User: A histidine sits midway along a helix of my target, the DUF7668 domain-containing protein from Flammeovirga sp. SJP92. What does a 63-residue minibinder need to fit the surface around it?

Target sequence: MLMIKEVNTHNLKVVVLHIINTLSQLKFKELLDNLEYDEYYNWTPELLENVISNYGFPEESLGEYRISSISDYNEKIISDNIIDHEDGTYSLDFEVPLNGEMSDLTISIEIRKSDNSYKIVLGNIRVM

Starting binder: SPELNEIISELADEAIEIIEESDPDDPIASEAGDLIGILPRIEVTGDEEALEKAVERLDSLIN

The predicted pose of the binder on its target:
Amino acid sequence: MLMIKEVNTHNLKVVVLHIINTLSQLKFKELLDNLEYDEYYNWTPELLENVISNYGFPEESLGEYRISSISDYNEKIISDNIIDHEDGTYSLDFEVPLNGEMSDLTISIEIRKSDNSYKIVLGNIRVM
Amino acid sequence: SPELNEIISELADEAIEIIEESDPDDPIASEAGDLIGILPRIEVTGDEEALEKAVERLDSLIN
């Protein structure tokens, strides 16, 4: 289960890069097995693949988008977009690279206090 | 522990460098990406055996 000890830019960059790396390898089941997700979205490995490959529109037949690694993921994406809800939760919306270029496809995560640490919860994936 | 936090932070930075310097299709990048996913949990749990295994995994990617 993906967790962090403290909410800061460094720890969140580790989380973001791990999510991007895992998705870039098409390891959709492995990500969902290691990450909580909001039940509202009913994520499955197949849905996750379809949403990403169709640029956030799983009903479309685009089919050629894949999350990719990028050599210098901008930490400002994290520091500018973290929201402290002041109740033990944070949220982060981060853009991901597609087909080798940074895109506006955005993954939302929630960071929830759990005992003496924080767990990472997958939210939506959409164009913002 | 402060010592564990420093060790984990250094391991994470080394693994991130591998990801950023490698071809995305290189198995080394995949291995480094898997490794950074487990490092935060090792810090949370304080599992010294998992830490030793993580160090060995990272060393094998560098050397």
């Amino acid at each position: 289960m993906l967790m962090i000890k403290e909410v800061n830019t460094h720890n969140l960059k580790v989380v973001v890069l791990h999510i991007i790396n895992t998705l870039s390898q098409l390891k959709f089941k492995e990500l969902l097995d290691n990450l909580e997700y909001d039940e509202y979205y009913n994520w499955t490995p197949e849905l996750l693949e379809n949403v990403i490959s169709n640029y956030g529109f799983p009903e479309e037949s685009l089919g050629e988008y894949r999350i990719s690694s990028i050599s210098d993921y901008n930490e400002k994406i994290i520091s500018d977009n973290i929201i402290d809800h002041e109740d033990g939760t944070y949220s982060l919306d981060f853009e991901v690279p597609l087909n080798g270029e940074m895109s506006d496809l955005t993954i939302s995560i929630e960071i929830r206090k759990s005992d003496n640490s924080y767990k990472i919860v997958l939210g939506n994936i959409r164009v913002m | 522990s402060p010592e564990l936090n420093e060790i984990i932070s250094e391991l994470a930075d080394e693994a991130i460098e591998i990801i950023e310097e490698s071809d995305p299709d290189d198995p080394i990048a995949s291995e480094a990406g898997d490794l950074i996913g487990i490092l935060p949990r090792i810090e949370v749990t304080g599992d010294e055996e998992a830490l030793e295994k993580a160090v060995e995994r990272l060393d094998s990617l560098i050397n």

Reply: Every structure here is computed, and each effect on binding is a model's judgment of the interface, with nothing measured. That histidine is the target's H18. The binder's second helix lies against it and extends toward the target's N-terminus, while the first helix meets the target's H10, K13 and L17. Each variant is built on the baseline, the best design so far, and compared with it.

User: In the binder's first helix, I16 rests against the target's L17. What does I16L do?

Reply: It is predicted to diminish binding sharply, and the model cannot place the binder with confidence. Leucine branches farther from the backbone than isoleucine, but the contacts don't explain why so mild a change costs so much.

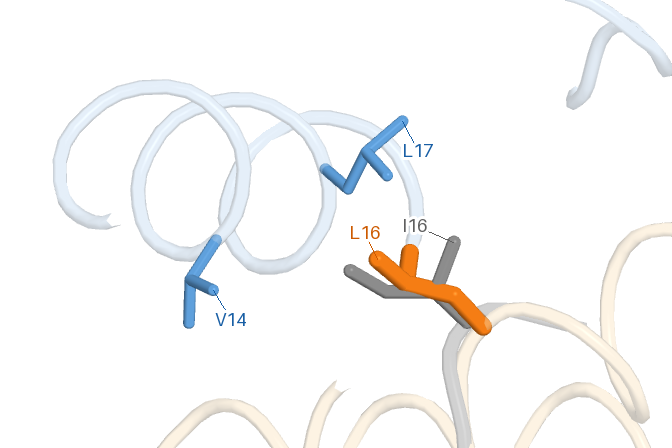
I16L laid onto the baseline's pose near the target's V14 and L17, with the old side chain gray, the new one orange and target residues blue. Throughout, dashed lines are the polar contacts of just the one model drawn; the text follows the consensus of the predictions, so the two can differ.

User: What about A29F/I36T/P40V in the second helix? A29 grazes the target's N21, I36 packs against its L17 and H18, and P40 against its I4 and V14.

Reply: Predicted affinity is far lower, with no reliable pose. Threonine may weaken a hydrophobic contact, or phenylalanine may crowd N21, but no single mutation can be blamed.

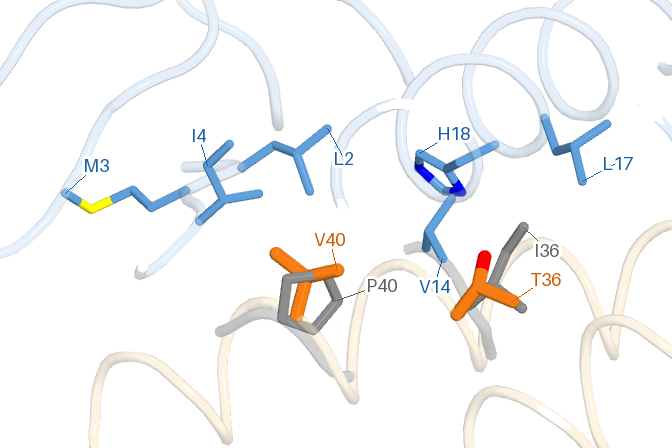
P40V and I36T with the target's L2, M3, I4, V14, L17 and H18.

User: And S30A/I36Y? S30 hydrogen-bonds to the target's Q25, and I36 sits on its L17 and H18.

Reply: This variant is much less likely to bind, by the model, which finds no convincing placement. Alanine lacks the hydroxyl and tyrosine adds bulk. Both variants that replace I36 fare badly, hinting that its shape matters, though each carries other mutations.

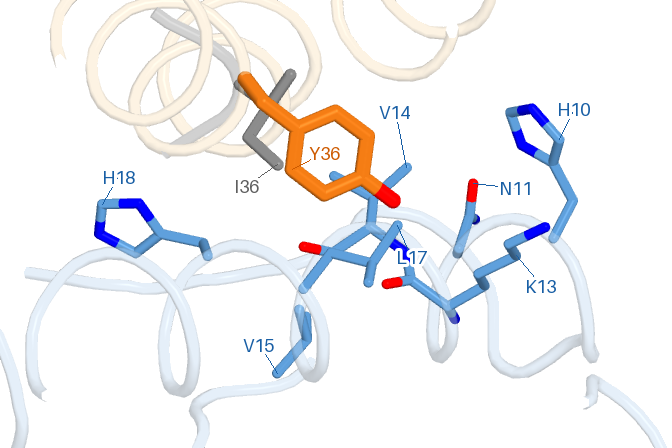
I36Y laid onto the baseline's pose near the target's V14, L17 and H18.

User: The binder's G37 lightly touches the target's L2 and H18, and V44 packs on its I4, K5 and S117. How does G37I/V44L fare?

Reply: It is expected to reduce affinity greatly, and no dependable pose emerges. Both side chains grow, so crowding is plausible, especially where glycine lets the helix approach closely.

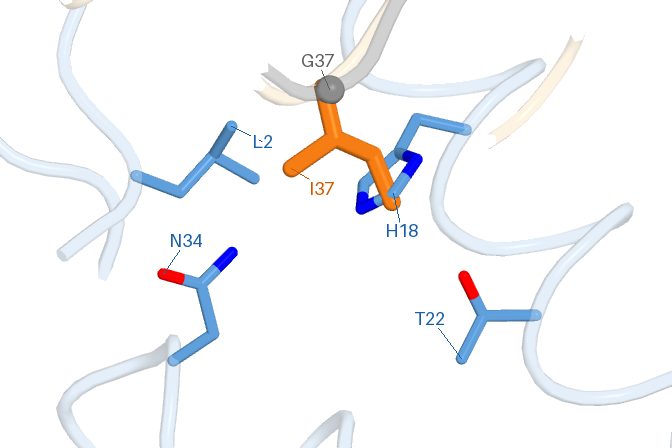
G37I laid onto the baseline's pose among the target's L2, H18, T22 and N34.

User: N5, early in the binder's first helix, has no lasting contact with the target. What happens with N5D?

Reply: Predicted affinity is higher, and this becomes the baseline. D5 lies against the target's K5 and forms a salt bridge with it. Aspartate is about the size of asparagine, so the added negative charge probably accounts for the gain.

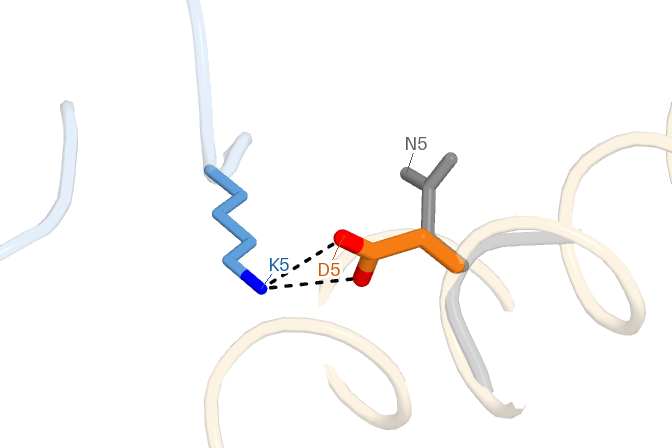
N5D beside the target's K5.

User: The backbone of the binder's G33 hydrogen-bonds to the target's H18. What does G33Q give?

Reply: The model makes it far less likely to bind and settles on no trustworthy pose. Glutamine's long side chain may not fit where the helix runs so near H18.

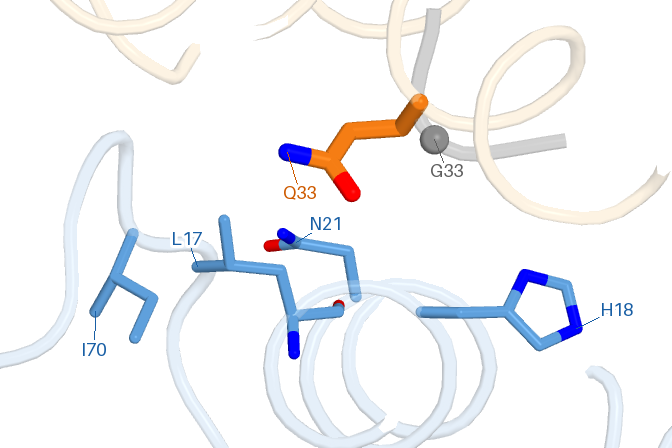
G33Q with the target's L17, H18, N21 and I70.

User: In this baseline, S30 only brushes the target's N21 and Q25, and R41 its M1 and M3. What about S30Q/R41N?

Reply: The pair is predicted to boost binding, and both are carried forward. Q30 packs on the target's Q25 and makes a backbone hydrogen bond to N21, while N41 hydrogen-bonds to the backbone of M1 and M3. The binder's D34 also gains a hydrogen bond to N21, P40 meets L2, and V44 meets M3. A short amide seems suited to the target's exposed N-terminal backbone, though the credit cannot be divided.

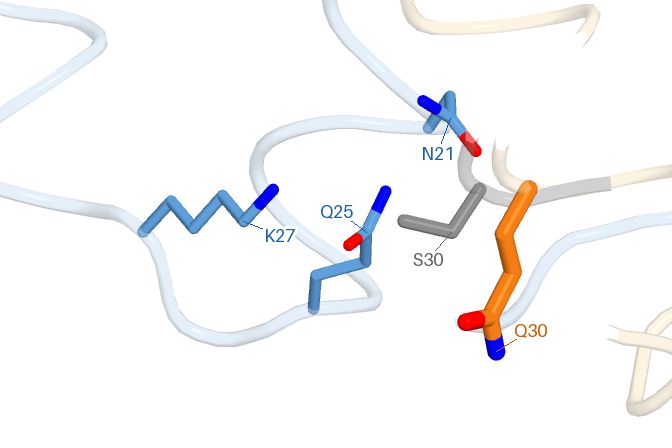
S30Q near the target's N21, Q25 and K27.

User: G33 still has its backbone bond to the target's H18. What does G33N do?

Reply: It is expected to enhance affinity greatly, and it joins the baseline. N33 keeps that bond, adds hydrogen bonds to the target's H18 and T22, and nestles against H18 and N21. The binder's S9 gains a hydrogen bond to H10, while E20 loses its salt bridge to K13, and Q30 and D34 lose their bonds to N21. Asparagine is one carbon shorter than glutamine, which probably lets its amide reach polar partners without crowding them, although glutamine was tried on an earlier baseline.

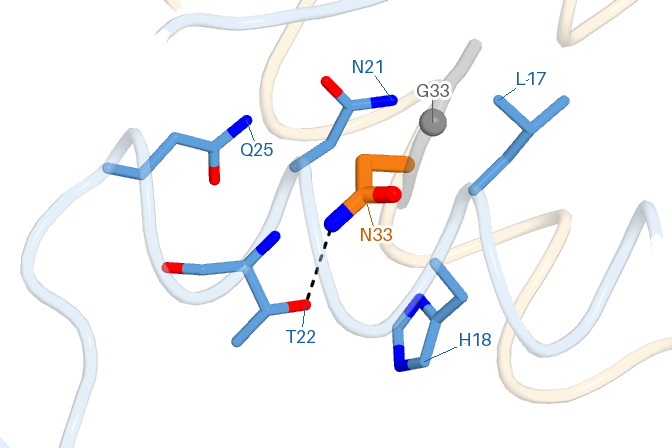
G33N among the target's L17, H18, N21, T22 and Q25.

User: How does I16L behave on this baseline, where I16 still leans on the target's L17?

Reply: Predicted affinity is about the same, so I16 stays. L16 packs on the target's L17 and S71. The binder's I19, A29 and Q30 gain contacts with N21, Q25 and K27 respectively, while D13, P24 and I36 lose theirs with H10, S69 and L17. Perhaps the interface now has enough support to absorb a swap that the starting design could not.

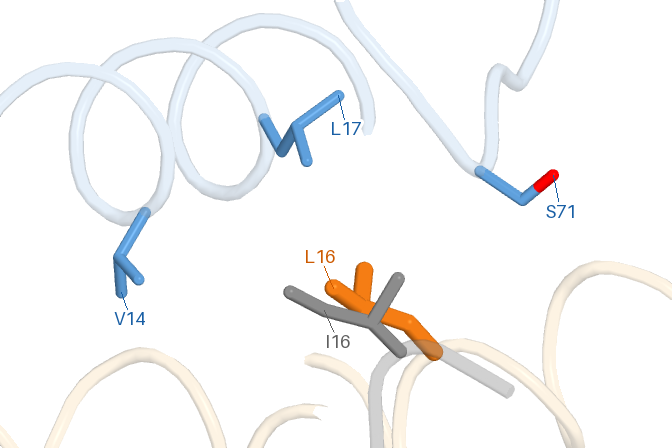
I16L with the target's V14, L17 and S71.

User: What about P40L/E43H/V44A? P40 packs on the target's L2 and I4, E43 on its K5, and V44 on its M3, I4, K5 and S117.

Reply: This variant is more likely to bind, by the model, and becomes the baseline. The pose shifts. L40 packs on the target's L2 and forms a backbone-to-backbone hydrogen bond with M3, H43 lies against M3 and K5, and A44 against M3. Replacing proline frees a backbone NH and may relax the helix, though no mutation is tested alone.

Elsewhere, the binder's I16 meets V14, and E20 regains its salt bridge to K13 but leaves S71 and nears the like-charged D72. S9 loses its bond to H10, and I36 its contact with L17.

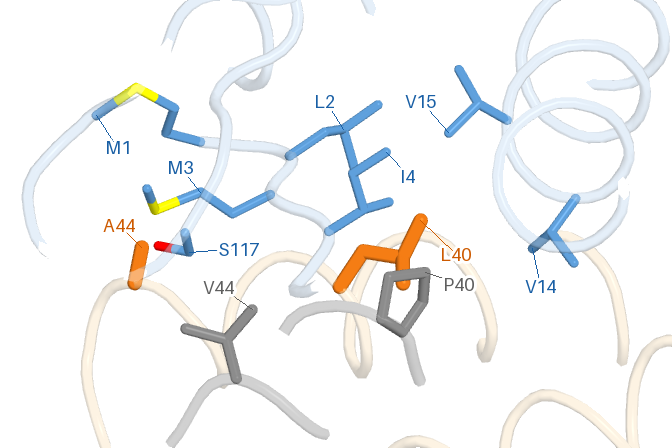
P40L and V44A near the target's M1, L2, M3, I4 and S117.

User: The binder's I19 touches the target's S71, P24 rests on its S69 and I70, and N33 bonds to its H18 and T22. What comes of I19N/P24E/N33Y?

Reply: Predicted affinity falls steeply, and the binder's position becomes uncertain. Tyrosine is probably too large for asparagine's niche, but making two nonpolar contact residues polar could also contribute.

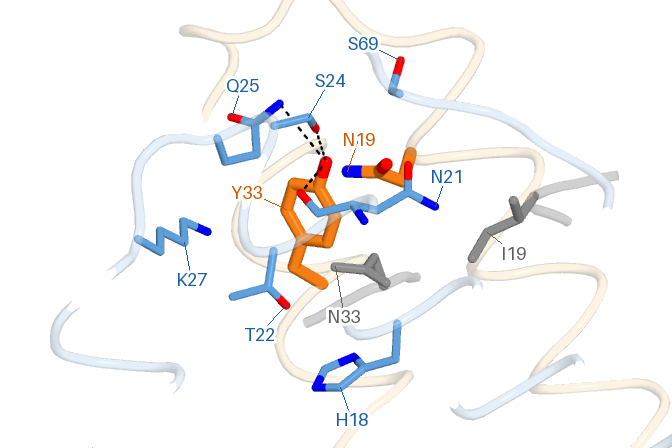
N33Y and I19N with the target's H18, N21, T22, Q25 and S69.

User: V55, in the binder's third helix, makes no consistent target contact. Does V55E matter?

Reply: Binding is predicted to be essentially unchanged, and the baseline stands. E55 makes no regular contact either, so its charge presumably has no partner on the target.

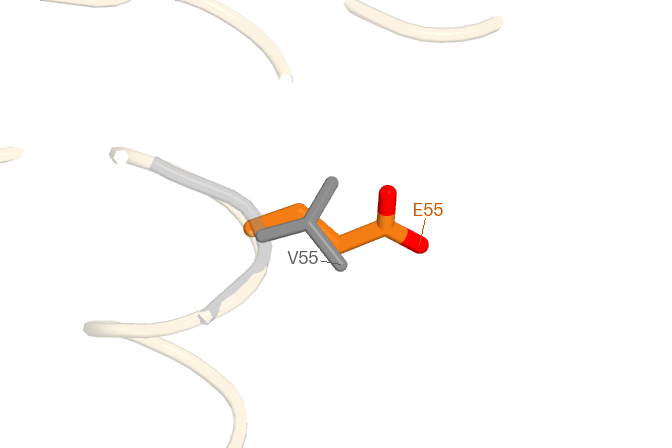
V55E, with no target residue close enough to draw.

User: And D13Y/N33Y/N41S? D13 hydrogen-bonds to the target's H10, N33 to its H18 and T22, and N41 to the backbone of its M1.

Reply: That combination is expected to reduce affinity severely, leaving no credible pose. Each mutation replaces a hydrogen-bonding side chain. N33Y again falls under suspicion, without being isolated.

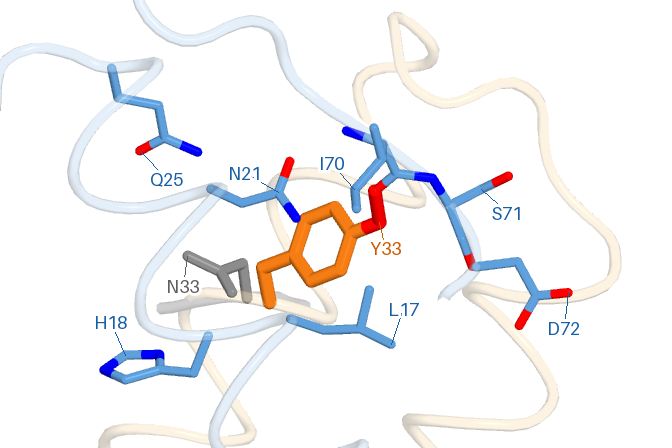
N33Y near the target's L17, H18, N21, Q25 and I70.

User: Neither S9 nor E56 of the binder keeps steady contact with the target here. What does S9E/E56R do?

Reply: By the model, it is about as likely to bind as the baseline, and it is not kept. E9 only skims the target's K5, and R56 finds no partner. An opposite charge nearby apparently adds little without a salt bridge.

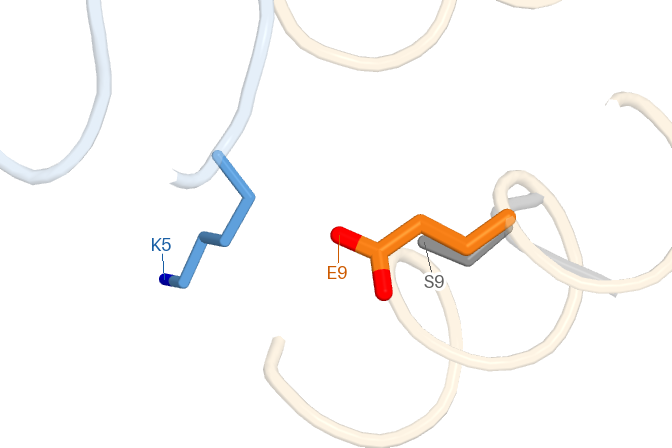
S9E beside the target's K5.

User: What about D13L/P24L/D25Y? D13 bonds to the target's H10. In the binder's loop, P24 packs on the target's S69 and I70, and D25 hydrogen-bonds to S69.

Reply: It is predicted to diminish binding substantially. L24 packs on the target's S69, I70 and S71, but L13 merely brushes H10 and V14, and Y25 hardly reaches S69. The extra packing probably cannot repay the loss of both aspartates' hydrogen bonds, and removing proline may loosen the loop.

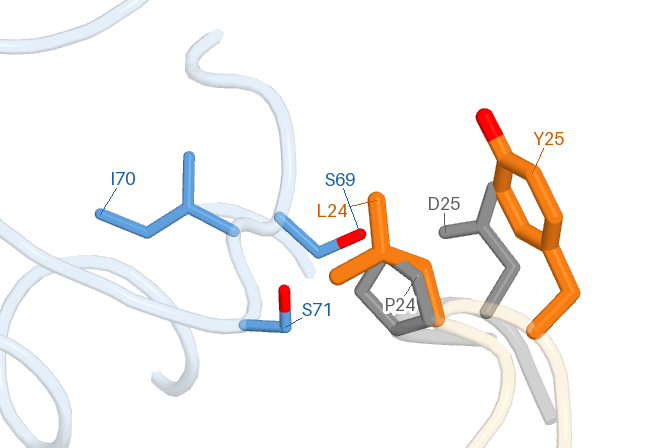
P24L and D25Y with the target's S69, I70 and S71.

User: With the shifted pose, I16 sits on the target's V14. What does I16L do here?

Reply: Predicted affinity holds roughly level, and isoleucine remains. L16 makes only glancing contact with the target's H10, K13, V14 and L17, while the binder's I36 now packs on V14, which may compensate.

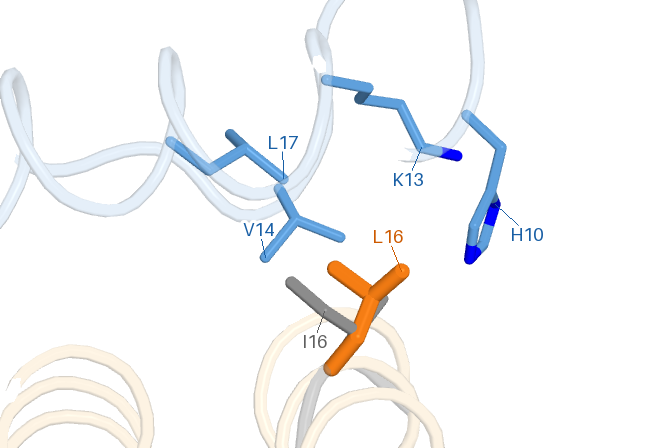
I16L among the target's H10, K13, V14 and L17.

User: And I16L/D59R, pairing that swap at the target's V14 with one at D59, a third-helix residue with no stable target contact?

Reply: No real change in affinity is expected, so neither is adopted. L16 and I36 behave as with I16L alone, and R59 stays clear of the target. Reversing this charge appears neutral.

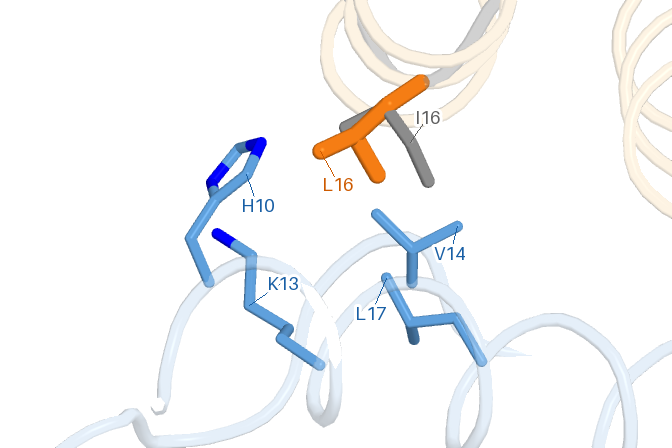
I16L, from I16L/D59R, near the target's H10, K13, V14 and L17.

User: How about D25Q/N33Y/L40Y? D25 bonds to the target's S69, N33 to its H18 and T22, and L40 packs on its L2 with a backbone bond to M3.

Reply: Predicted affinity is much lower, and the model cannot position the binder reliably. Every variant containing N33Y loses its pose, consistent with limited room beside H18, although the accompanying mutations could be responsible.

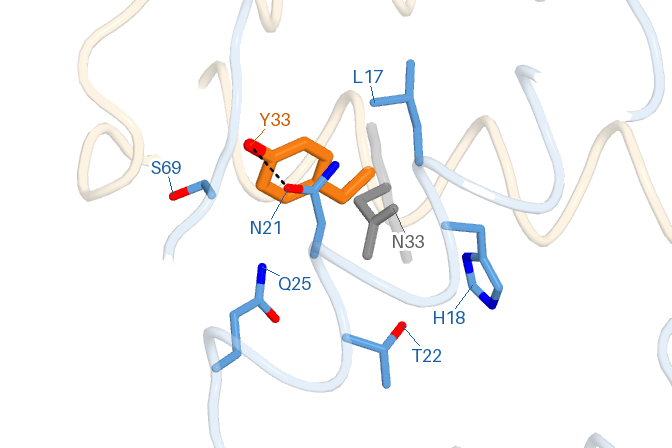
N33Y with the target's L17, H18, N21, T22, Q25 and S69.

User: The binder's own I18, in its first helix, has no persistent target contact. What does I18L do?

Reply: It is predicted to leave binding much as it is, and the baseline is retained. L18 also stays off the target, so the interface probably doesn't register the swap.

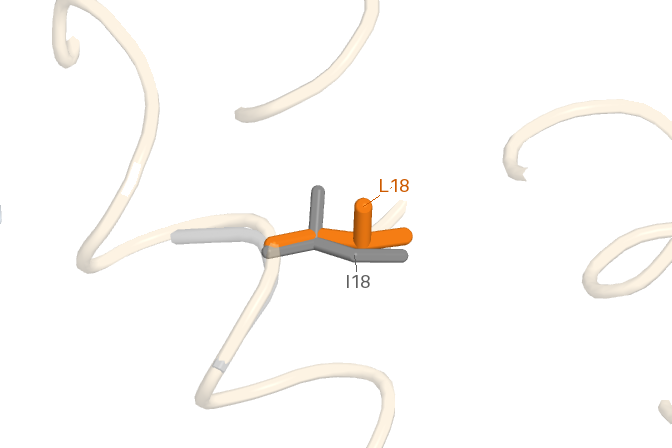
I18L, with no target residue near enough to show.

User: Which design is best overall, and what does this target want?

Reply: The best carries N5D/S30Q/G33N/P40L/R41N/E43H/V44A. Its modelled interface is confident, and it is predicted to bind far better than the starting design.

Final binder: SPELDEIISELADEAIEIIEESDPDDPIAQEANDLIGILLNIHATGDEEALEKAVERLDSLIN

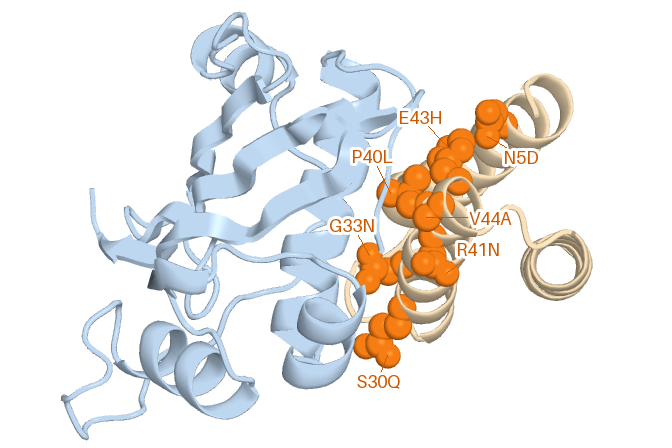
The whole final complex, with the target pale blue, the binder pale orange and side chains that differ from the start as orange spheres.

The predictions most clearly favor a short amide, asparagine, at binder position 33, bonding to the target's H18 and T22. Around it, the best design has I36 on H18, Q30 on Q25 and D34 paired with K27, and it keeps glycine at 37.

At the target's N-terminus, the model favors an aspartate at binder position 5 for K5. It also prefers L40, H43 and A44 as a group against L2, M3 and K5, with N41 bonding to the backbone of M1. Along the binder's first helix and loop, it favors retaining D13 for H10, E20 for K13, D25 for S69, and nonpolar I16, I19 and P24 against V14 and the S69 to S71 loop.

The predictions argue against long or aromatic side chains at binder position 33. With less certainty, since those mutations come in groups, they also argue against bulk at 37, replacing I36, and trading the hydrogen-bonding aspartates for large hydrophobic residues. The third-helix mutations tried make little predicted difference.